# Side-chain swaps in a minibinder against a Sordariales ABM domain protein

The binder covered a largely hydrophobic stretch of strands, together with the neighbouring loop and helix, on an ABM domain-containing protein from Sordariales. It was an 86-residue minibinder that met this surface mainly through its second and third helices. The structures were modelled, so every binding effect described here is a prediction rather than a measurement.

Target sequence: MTVNILAIFTPKPDRVARLEELARECAAHVKDNEPGTLKYQWFKTGTKEQPKIVVYADKDALNAHAVGPKLKWLLEVEKKEQNLAAPLEILPLEQIAGFASRDGAKI

Starting binder sequence: SAGESEEERRRRELLEELMRYFKEEARKFFEEARRNPDMSEDELDELFDRMMEKEREKAEEYRREGLEVNVDQLALVAILRYQVAN

Folding the sequences together gives this model.
């Protein structure tokens, strides 16, 4: 059963570059170590005064390992560095329409 | 919010109740895992599956009340929100 999650980070304006570094490290780890995550994409949006960094993730199955060690690491970094201006938001996504990839092995 | 119908408010309130239940189950799961760090991968999976079974049963009660949810998605959101808060 596939689940879809959106996470919204609200970094302090002077911490956007730091969040970009963290996002790149998370993306590399998930690509190499989390085969159950089929889509994992980080985006930057918002304004200079209210920047947003957003990650879309899916999971092909929910199990005890669905909460990867990289999320735990990211939360520990936030406790230490306090990069966010507001609490991290976790949103469920209900799929309405669309497709994932043109790669025939991964429909 | 402005323009919210009675049915929309009832649905929102039911969802909030169900989310609170799922968050409490997530708390129990993490507490048990913390208390038993030597748990094998299979034992951890079994603990997780028991949590999911309780959550599915509760979601069925709410479905009878008119609230239909993706249980796995709600469970993951509850887990993540619990971790963010704790």
């Amino acid at each position: 059963m596939t689940v879809n999650i959106l996470a919204i980070f609200t970094p302090k304006p002077d911490r956007v570059a730091r969040l970009e570094e963290l996002a790149r490290e998370c993306a590399a780890h998930v690509k190499d170590n989390e085969p159950g995550t089929l889509k994992y994409q980080w985006f930057k949006t918002g304004t200079k005064e209210q920047p947003k960094i957003v990650v879309y993730a899916d999971k092909d199955a929910l199990n005890a390992h669905a909460v990867g060690p990289k999320l735990k690491w990211l939360l520990e970094v936030e406790k230490k560095e306090q990069n966010l201006a507001a609490p991290l938001e976790i949103l469920p996504l209900e799929q309405i329409a669309g497709f994932a990839s043109r790669d025939g092995a991964k429909i | 919010s402005a323009g919210e119908s009675e049915e929309e408010r009832r649905r929102r309130e039911l969802l909030e109740e169900l989310m609170r239940y799922f968050k409490e189950e997530a708390r129990k799961f993490f507490e048990e895992a913390r208390r038993n760090p030597d748990m094998s991968e299979d034992e951890l999976d079994e603990l997780f599956d028991r949590m999911m079974e309780k959550e599915r049963e509760k979601a069925e009660e709410y479905r009878r009340e008119g609230l239909e949810v993706n249980v796995d998605q709600l469970a993951l959101v509850a887990i993540l929100r619990y971790q963010v808060a704790n």

At the start, the binder's second helix lay along the target loop from Leu62 to His65, and its third helix crossed the target's Val3, Ile5, Ile90 and Pro92. Each design made swaps in the running best binder, initially this starting sequence, and was compared with it.

## Leu44Arg and Gln73Thr

Taken together, Leu44Arg and Gln73Thr were a predicted gain for binding. Leu44 had rested on the target's Ala64, whereas Arg44 found no lasting partner. Thr73 kept the glutamine's packing on the target's Val3 and Pro92 and its hydrogen bond to the Asn4 backbone, but lost the bond to the Leu93 backbone. A short side chain may be cheaper to hold in place, though the contacts did not clearly explain the gain. Both swaps were carried forward.

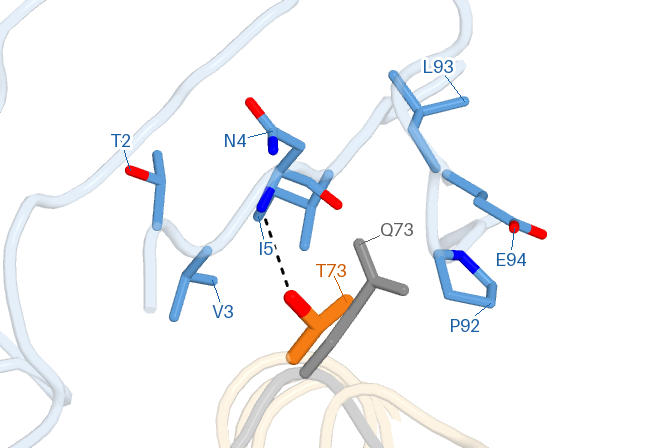
Gln73Thr near the target's Val3, Asn4 and Pro92, with the old side chain in gray, the new one in orange and target residues in blue. The close-ups each come from a single predicted structure, whose polar contacts are dashed; the text follows the consensus of the predictions, so the two can differ.

## Leu76Tyr and Val84Ala

Leu76Tyr with Val84Ala, set against the running best, was a tie in predicted binding. Tyr76 covered the target's Val3, Ile5, Lys59 and Leu62, as leucine had, and also reached Ala66. Ala84 only grazed the target's Leu75 and Leu88, giving up valine's packing on Leu88. The two effects may have cancelled, and neither swap was kept.

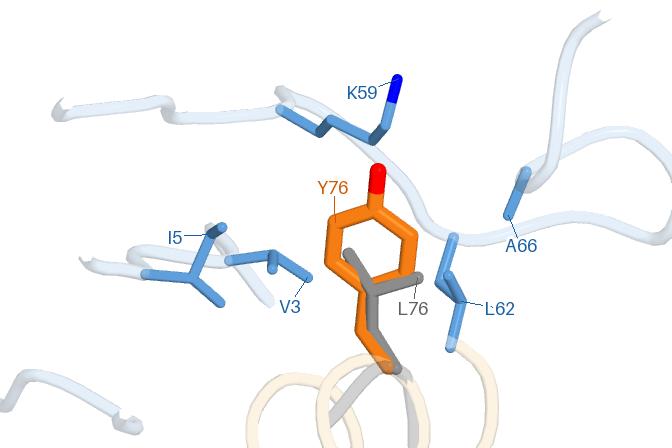
Leu76Tyr among the target's Val3, Ile5, Lys59, Leu62 and Ala66.

## Leu76Asp and Val84Leu

With Leu76Asp and Val84Leu, modelled binding came out far weaker than for the running best. The binder could not be placed reliably, so there were no new contacts to read. Aspartate brought a charge to the position facing the target's Val3, Ile5 and Leu62, a likely penalty, although Leu84 may have contributed. The design was dropped.

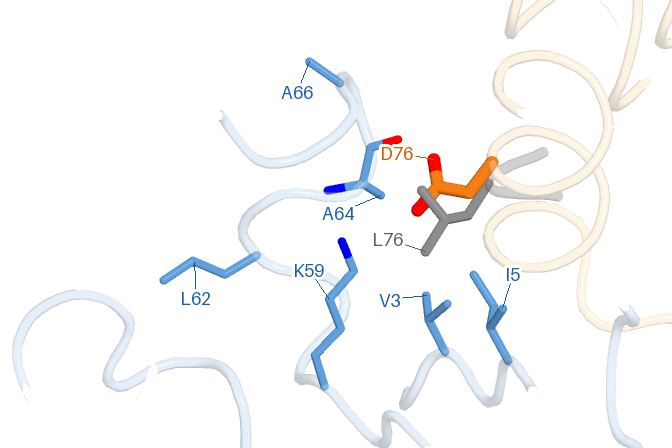
Leu76Asp beside the target's Val3, Ile5, Lys59 and Leu62.

## Leu76Asp and Arg81Lys

When Leu76Asp and Arg81Lys were tried, binding fell steeply, per the model. Asp76 formed a salt bridge with the target's Lys59 and still touched Val3, but left Ile5 and Leu62. Lys81 kept arginine's hydrogen bond to the backbone of the target's Ile90 without its packing there. The salt bridge apparently could not repay the lost hydrophobic contact, and both swaps were discarded.

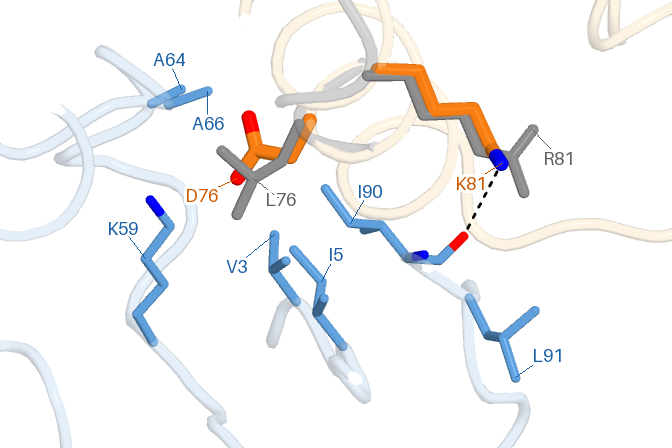
Leu76Asp and Arg81Lys with the target's Val3, Ile5, Lys59 and Ile90.

## Phe48Leu, Val77Phe and Asn86Lys

Phe48Leu, Val77Phe and Asn86Lys put predicted binding far below the running best, and no dependable complex emerged. Phe48 had lain on the target's Leu62, Asn63 and Ala64, Val77 on its Ile90 and Pro92, and Asn86 had just brushed its Lys79. Lost ring surface, crowding and like-charge repulsion were all possible causes. None of the swaps was kept.

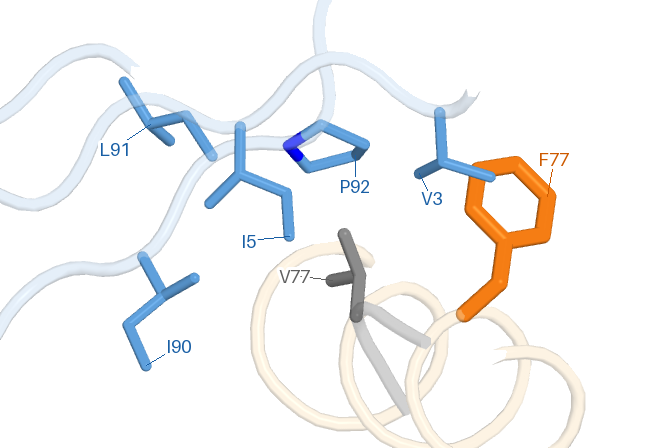
Val77Phe near the target's Ile5, Ile90 and Pro92.

## Leu76Tyr, Gln83Tyr and Val84Ala

The computed consequence of Leu76Tyr, Gln83Tyr and Val84Ala was strengthened binding. Tyr76 again extended to the target's Ala66, and Ala84 made only glancing contact. Gln83 had skimmed the target's Val67, Leu71 and Leu75, while Tyr83 settled against Val67, Lys72 and Leu75.

Because the other two swaps had only tied on their own, the gain could be assigned to Gln83Tyr in their company. A broad ring probably suited these aliphatic side chains, including the stem of the lysine, better than a polar amide did. All three swaps entered the running best.

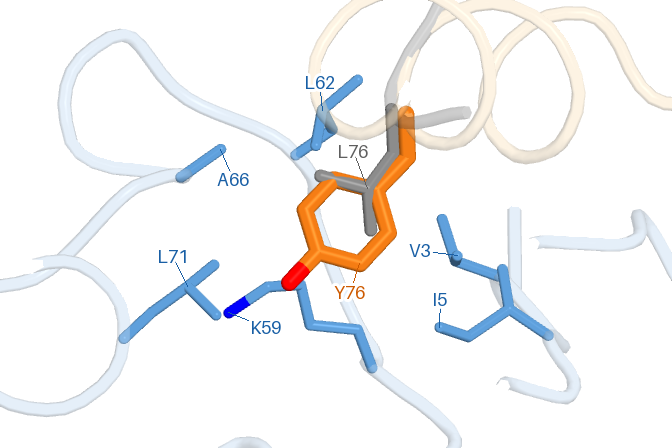
Leu76Tyr with the target's Val3, Ile5, Lys59, Leu62 and Ala66.

## Phe48Glu and Thr73Gln

On the model's reading, Phe48Glu with Thr73Gln was a large loss for binding. Glu48 left the target's Leu62, Asn63 and Ala64, moving to His65 and Ala66 and hydrogen-bonding to the backbone of Ala66 and Val67. The binder's Glu41 and Met52 lost their usual contacts, and its Arg44 came close to the target's like-charged Lys72. Gln73 regained its bond to the target's Leu93 backbone. The added polar contacts seemed a poor substitute for the ring, and the design was set aside.

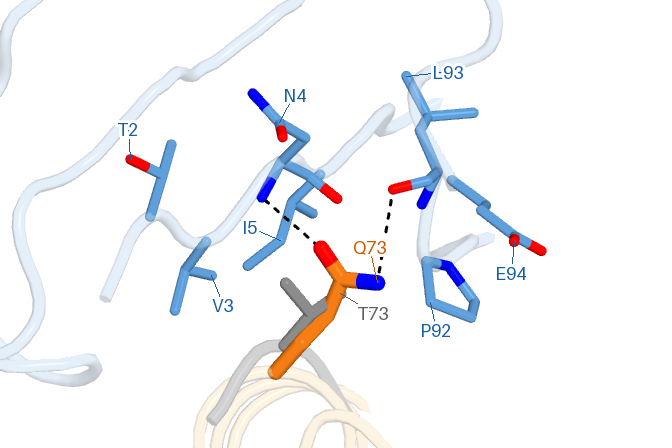
Thr73Gln beside the target's Val3, Asn4, Pro92 and Leu93.

## Glu41Tyr and Asp72Met

Between Glu41Tyr with Asp72Met and the running best, predicted binding favored the running best by a wide margin. Tyr41 lost glutamate's hydrogen bond to the target's His65 and found no replacement. Met72 touched the target's Val3 and Ala64 where aspartate had touched Met1. The binder's Phe48 also slid from the target's Leu62 and Asn63 toward His65, suggesting a disturbed fit along the loop. Neither swap was retained.

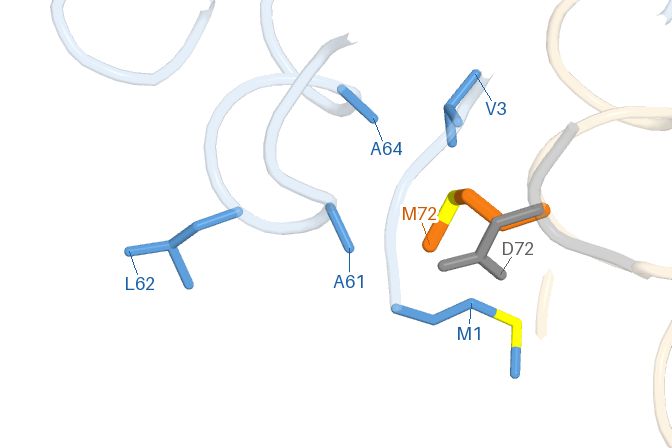
Asp72Met near the target's Met1, Val3 and Ala64.

## Phe48Tyr and Leu74Glu

With Phe48Tyr and Leu74Glu, binding was predicted to be much weaker. Tyr48 sat on the target's His65 instead of Leu62 through Ala64, while the binder's Glu41, Arg44 and Met52 lost their hold on that loop. Glu74 still touched the target's Pro92, but set a charge against its nonpolar ring. Either that charge or the added hydroxyl could have been responsible, and both were left behind.

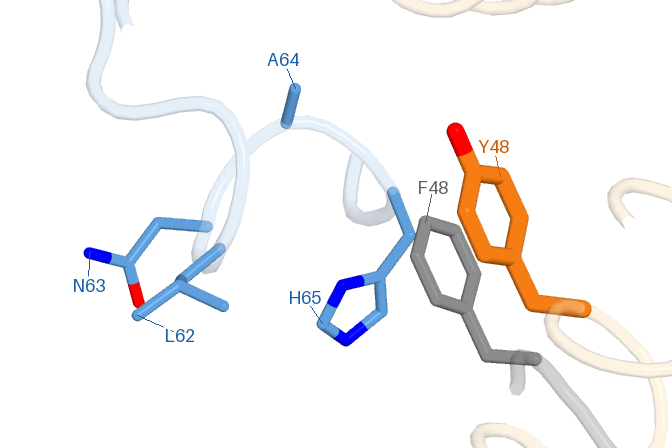
Phe48Tyr along the target's Leu62, Asn63, Ala64 and His65.

## Glu41Asp and Leu80Ala

Trying Glu41Asp and Leu80Ala lowered modelled binding. The shorter Asp41 no longer hydrogen-bonded to the target's His65. Ala80 still met the target's Ile90, with less nonpolar surface to offer, and the binder's Tyr83 lost the target's Leu75 while gaining a hydrogen bond to Lys72. Shortening both side chains probably loosened the fit, and the running best stood.

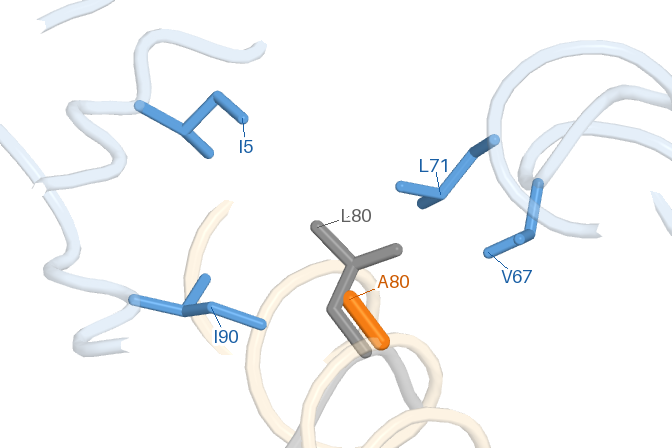
Leu80Ala facing the target's Ile5, Val67, Leu71 and Ile90.

## Lys23Ile and Leu74Ile

Lys23Ile and Leu74Ile on the binder raised predicted binding above the running best. Position 23, in the first helix, had no persistent target contact before or after. Ile74 lay on the target's Pro92 just as leucine had, and the binder's Asn70 regained contact with the target's Met1. These small differences left the gain largely unexplained. Both swaps were carried forward.

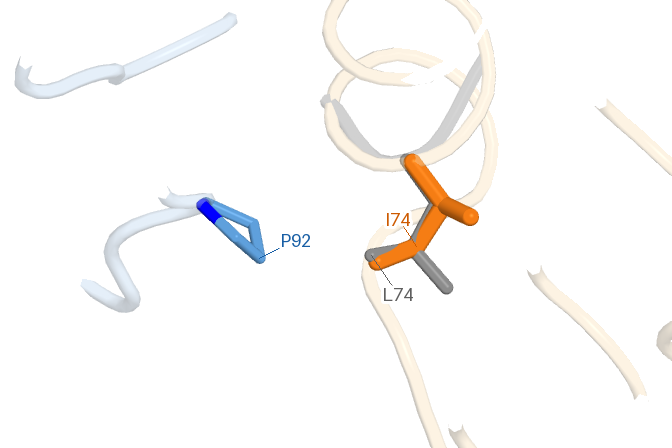
Leu74Ile next to the target's Pro92.

## Glu41Asp, Asp45Glu and Glu55Ala

The expected consequence of Glu41Asp, Asp45Glu and Glu55Ala was roughly preserved binding. Asp41 again gave up the bond to the target's His65. The longer Glu45 reached the backbone of the target's Ala64, which aspartate had only grazed, so one hydrogen bond may have replaced another. Position 55 stayed out of the interface. The swaps were not adopted.

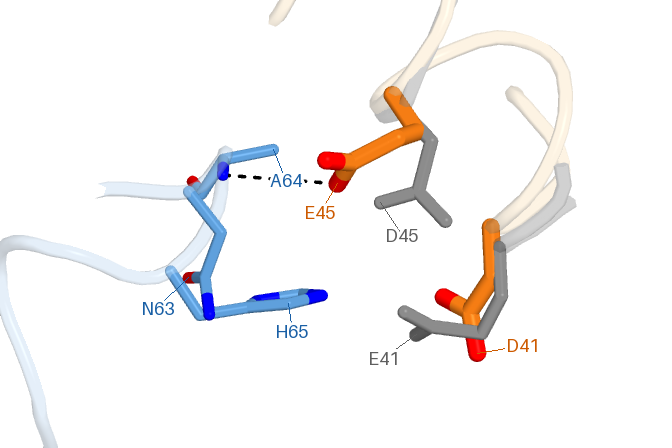
Asp45Glu and Glu41Asp beside the target's Asn63, Ala64 and His65.

## Asn70Leu and Asp72Tyr

As modelled, Asn70Leu with Asp72Tyr was a heavy loss for binding. Asn70, in the loop before the third helix, had touched the target's Met1 and hydrogen-bonded to its Thr2 backbone. Leucine's side chain cannot form that bond, and it moved to the target's Glu94, while Tyr72 stayed on Met1. The binder shifted, detaching its Glu41 and Arg44 from the target's His65 and Ala64. The small polar residues may have helped position it, and they were retained.

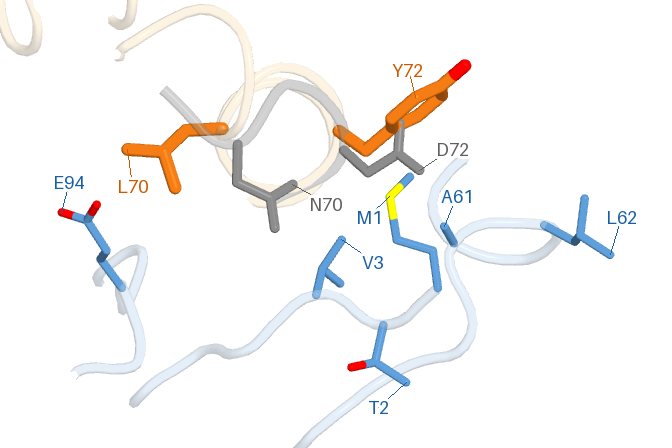
Asp72Tyr and Asn70Leu near the target's Met1, Thr2 and Glu94.

## Asp38Gly and Glu46Arg

Asp38Gly with Glu46Arg against the running best was a predicted draw. Neither position, one in a loop and one in the second helix, held a lasting target contact before or after. That probably explained why even a charge reversal was tolerated. The running best was unchanged.

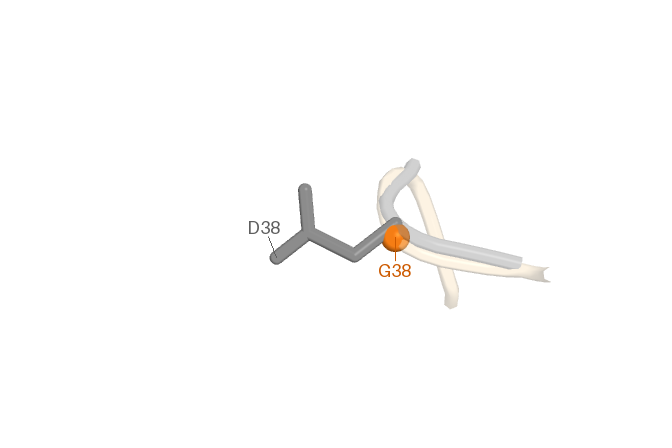
Asp38Gly, with no target residue close enough to be drawn.

## Val77Ile and Tyr83Phe

With Val77Ile and Tyr83Phe, computed binding came out far below the running best. Ile77 touched the target's Ile5, Ile90 and Pro92, as valine had, but the binder's Arg81 lost its packing on Ile90. Phe83 kept the target's Val67 and Lys72, lost Leu75, and hydrogen-bonded through its own backbone to Lys79. Crowding at 77 or the missing hydroxyl at 83 may have mattered, but the contacts hardly accounted for so large a drop. Neither swap was kept.

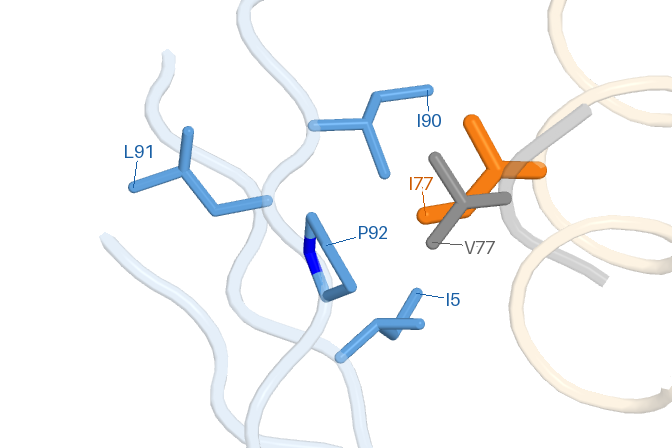
Val77Ile against the target's Ile5, Ile90 and Pro92.

## Arg81Lys and Ala84Met

Once Arg81Lys and Ala84Met were tried, binding dropped, per the model. Lys81 lost both arginine's backbone hydrogen bond and its close packing at the target's Ile90. Met84 filled in against the target's Leu75, Leu88 and Ile90, where alanine had made little contact. That extra bulk apparently either failed to compensate or was itself unwelcome, and the design was dropped.

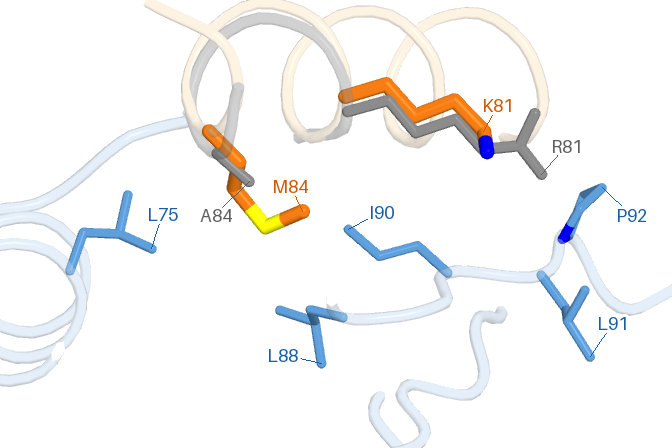
Ala84Met and Arg81Lys with the target's Leu75, Leu88 and Ile90.

## Phe48Thr and Val77Met

Phe48Thr and Val77Met left predicted binding far down on the running best, with no trustworthy placement of the binder. Threonine removed the ring that had covered the target's Leu62 through Ala64, and methionine lengthened the side chain fitted among its Ile5, Ile90 and Pro92. Either could have upset the interface, and both were discarded.

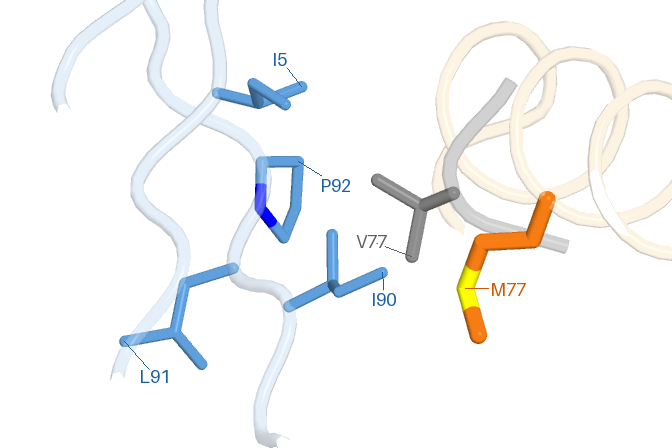
Val77Met near the target's Ile5, Ile90 and Pro92.

## What the predictions favored

The best design overall carried Lys23Ile, Leu44Arg, Gln73Thr, Leu74Ile, Leu76Tyr, Gln83Tyr and Val84Ala. Its predicted binding was far better than that of the start, and its interface was modelled with confidence.

Final binder sequence: SAGESEEERRRRELLEELMRYFIEEARKFFEEARRNPDMSEDERDELFDRMMEKEREKAEEYRREGLEVNVDTIAYVAILRYYAAN

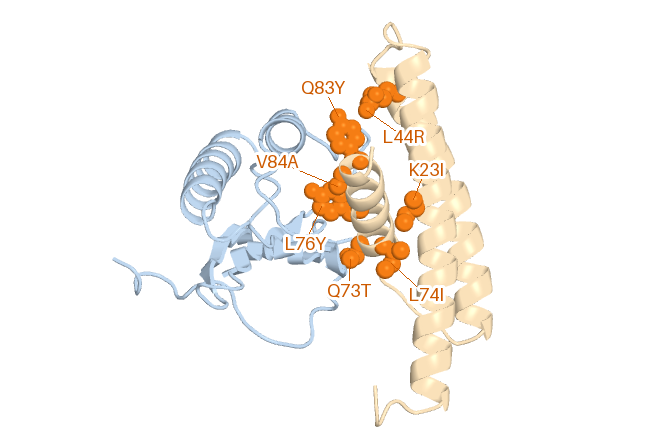
The final complex, with the target in pale blue, the binder in pale orange and side chains that differ from the start as orange spheres.

The predictions favored a hydrophobic third helix on the binder. It carried tyrosine or leucine at 76 over the target's Val3, Ile5 and Leu62, a compact valine at 77, and isoleucine at 74 and leucine at 80 against the target's Pro92 and Ile90, respectively. Tyrosine at 83, across the target's Val67, Lys72 and Leu75, was the best-isolated gain. On the second helix, phenylalanine at 48 was favored for the target's Leu62 loop, with Met52 beside it.

The favored polar residues mostly reached the target's backbone: the binder's Asn70 to Thr2, Thr73 to Asn4, Arg81 to Ile90 and, in the final model, Arg44 to Ala64. The binder's Glu41 bonded to the target's His65, and its Arg11 formed a salt bridge with the target's Glu94.

The predictions argued against aspartate at 76, anything larger than valine at 77, bulky residues at 72, lysine at 81 and any of the tested replacements for Phe48. Each of these always came with other swaps, so the warnings rest on recurring patterns rather than isolated effects.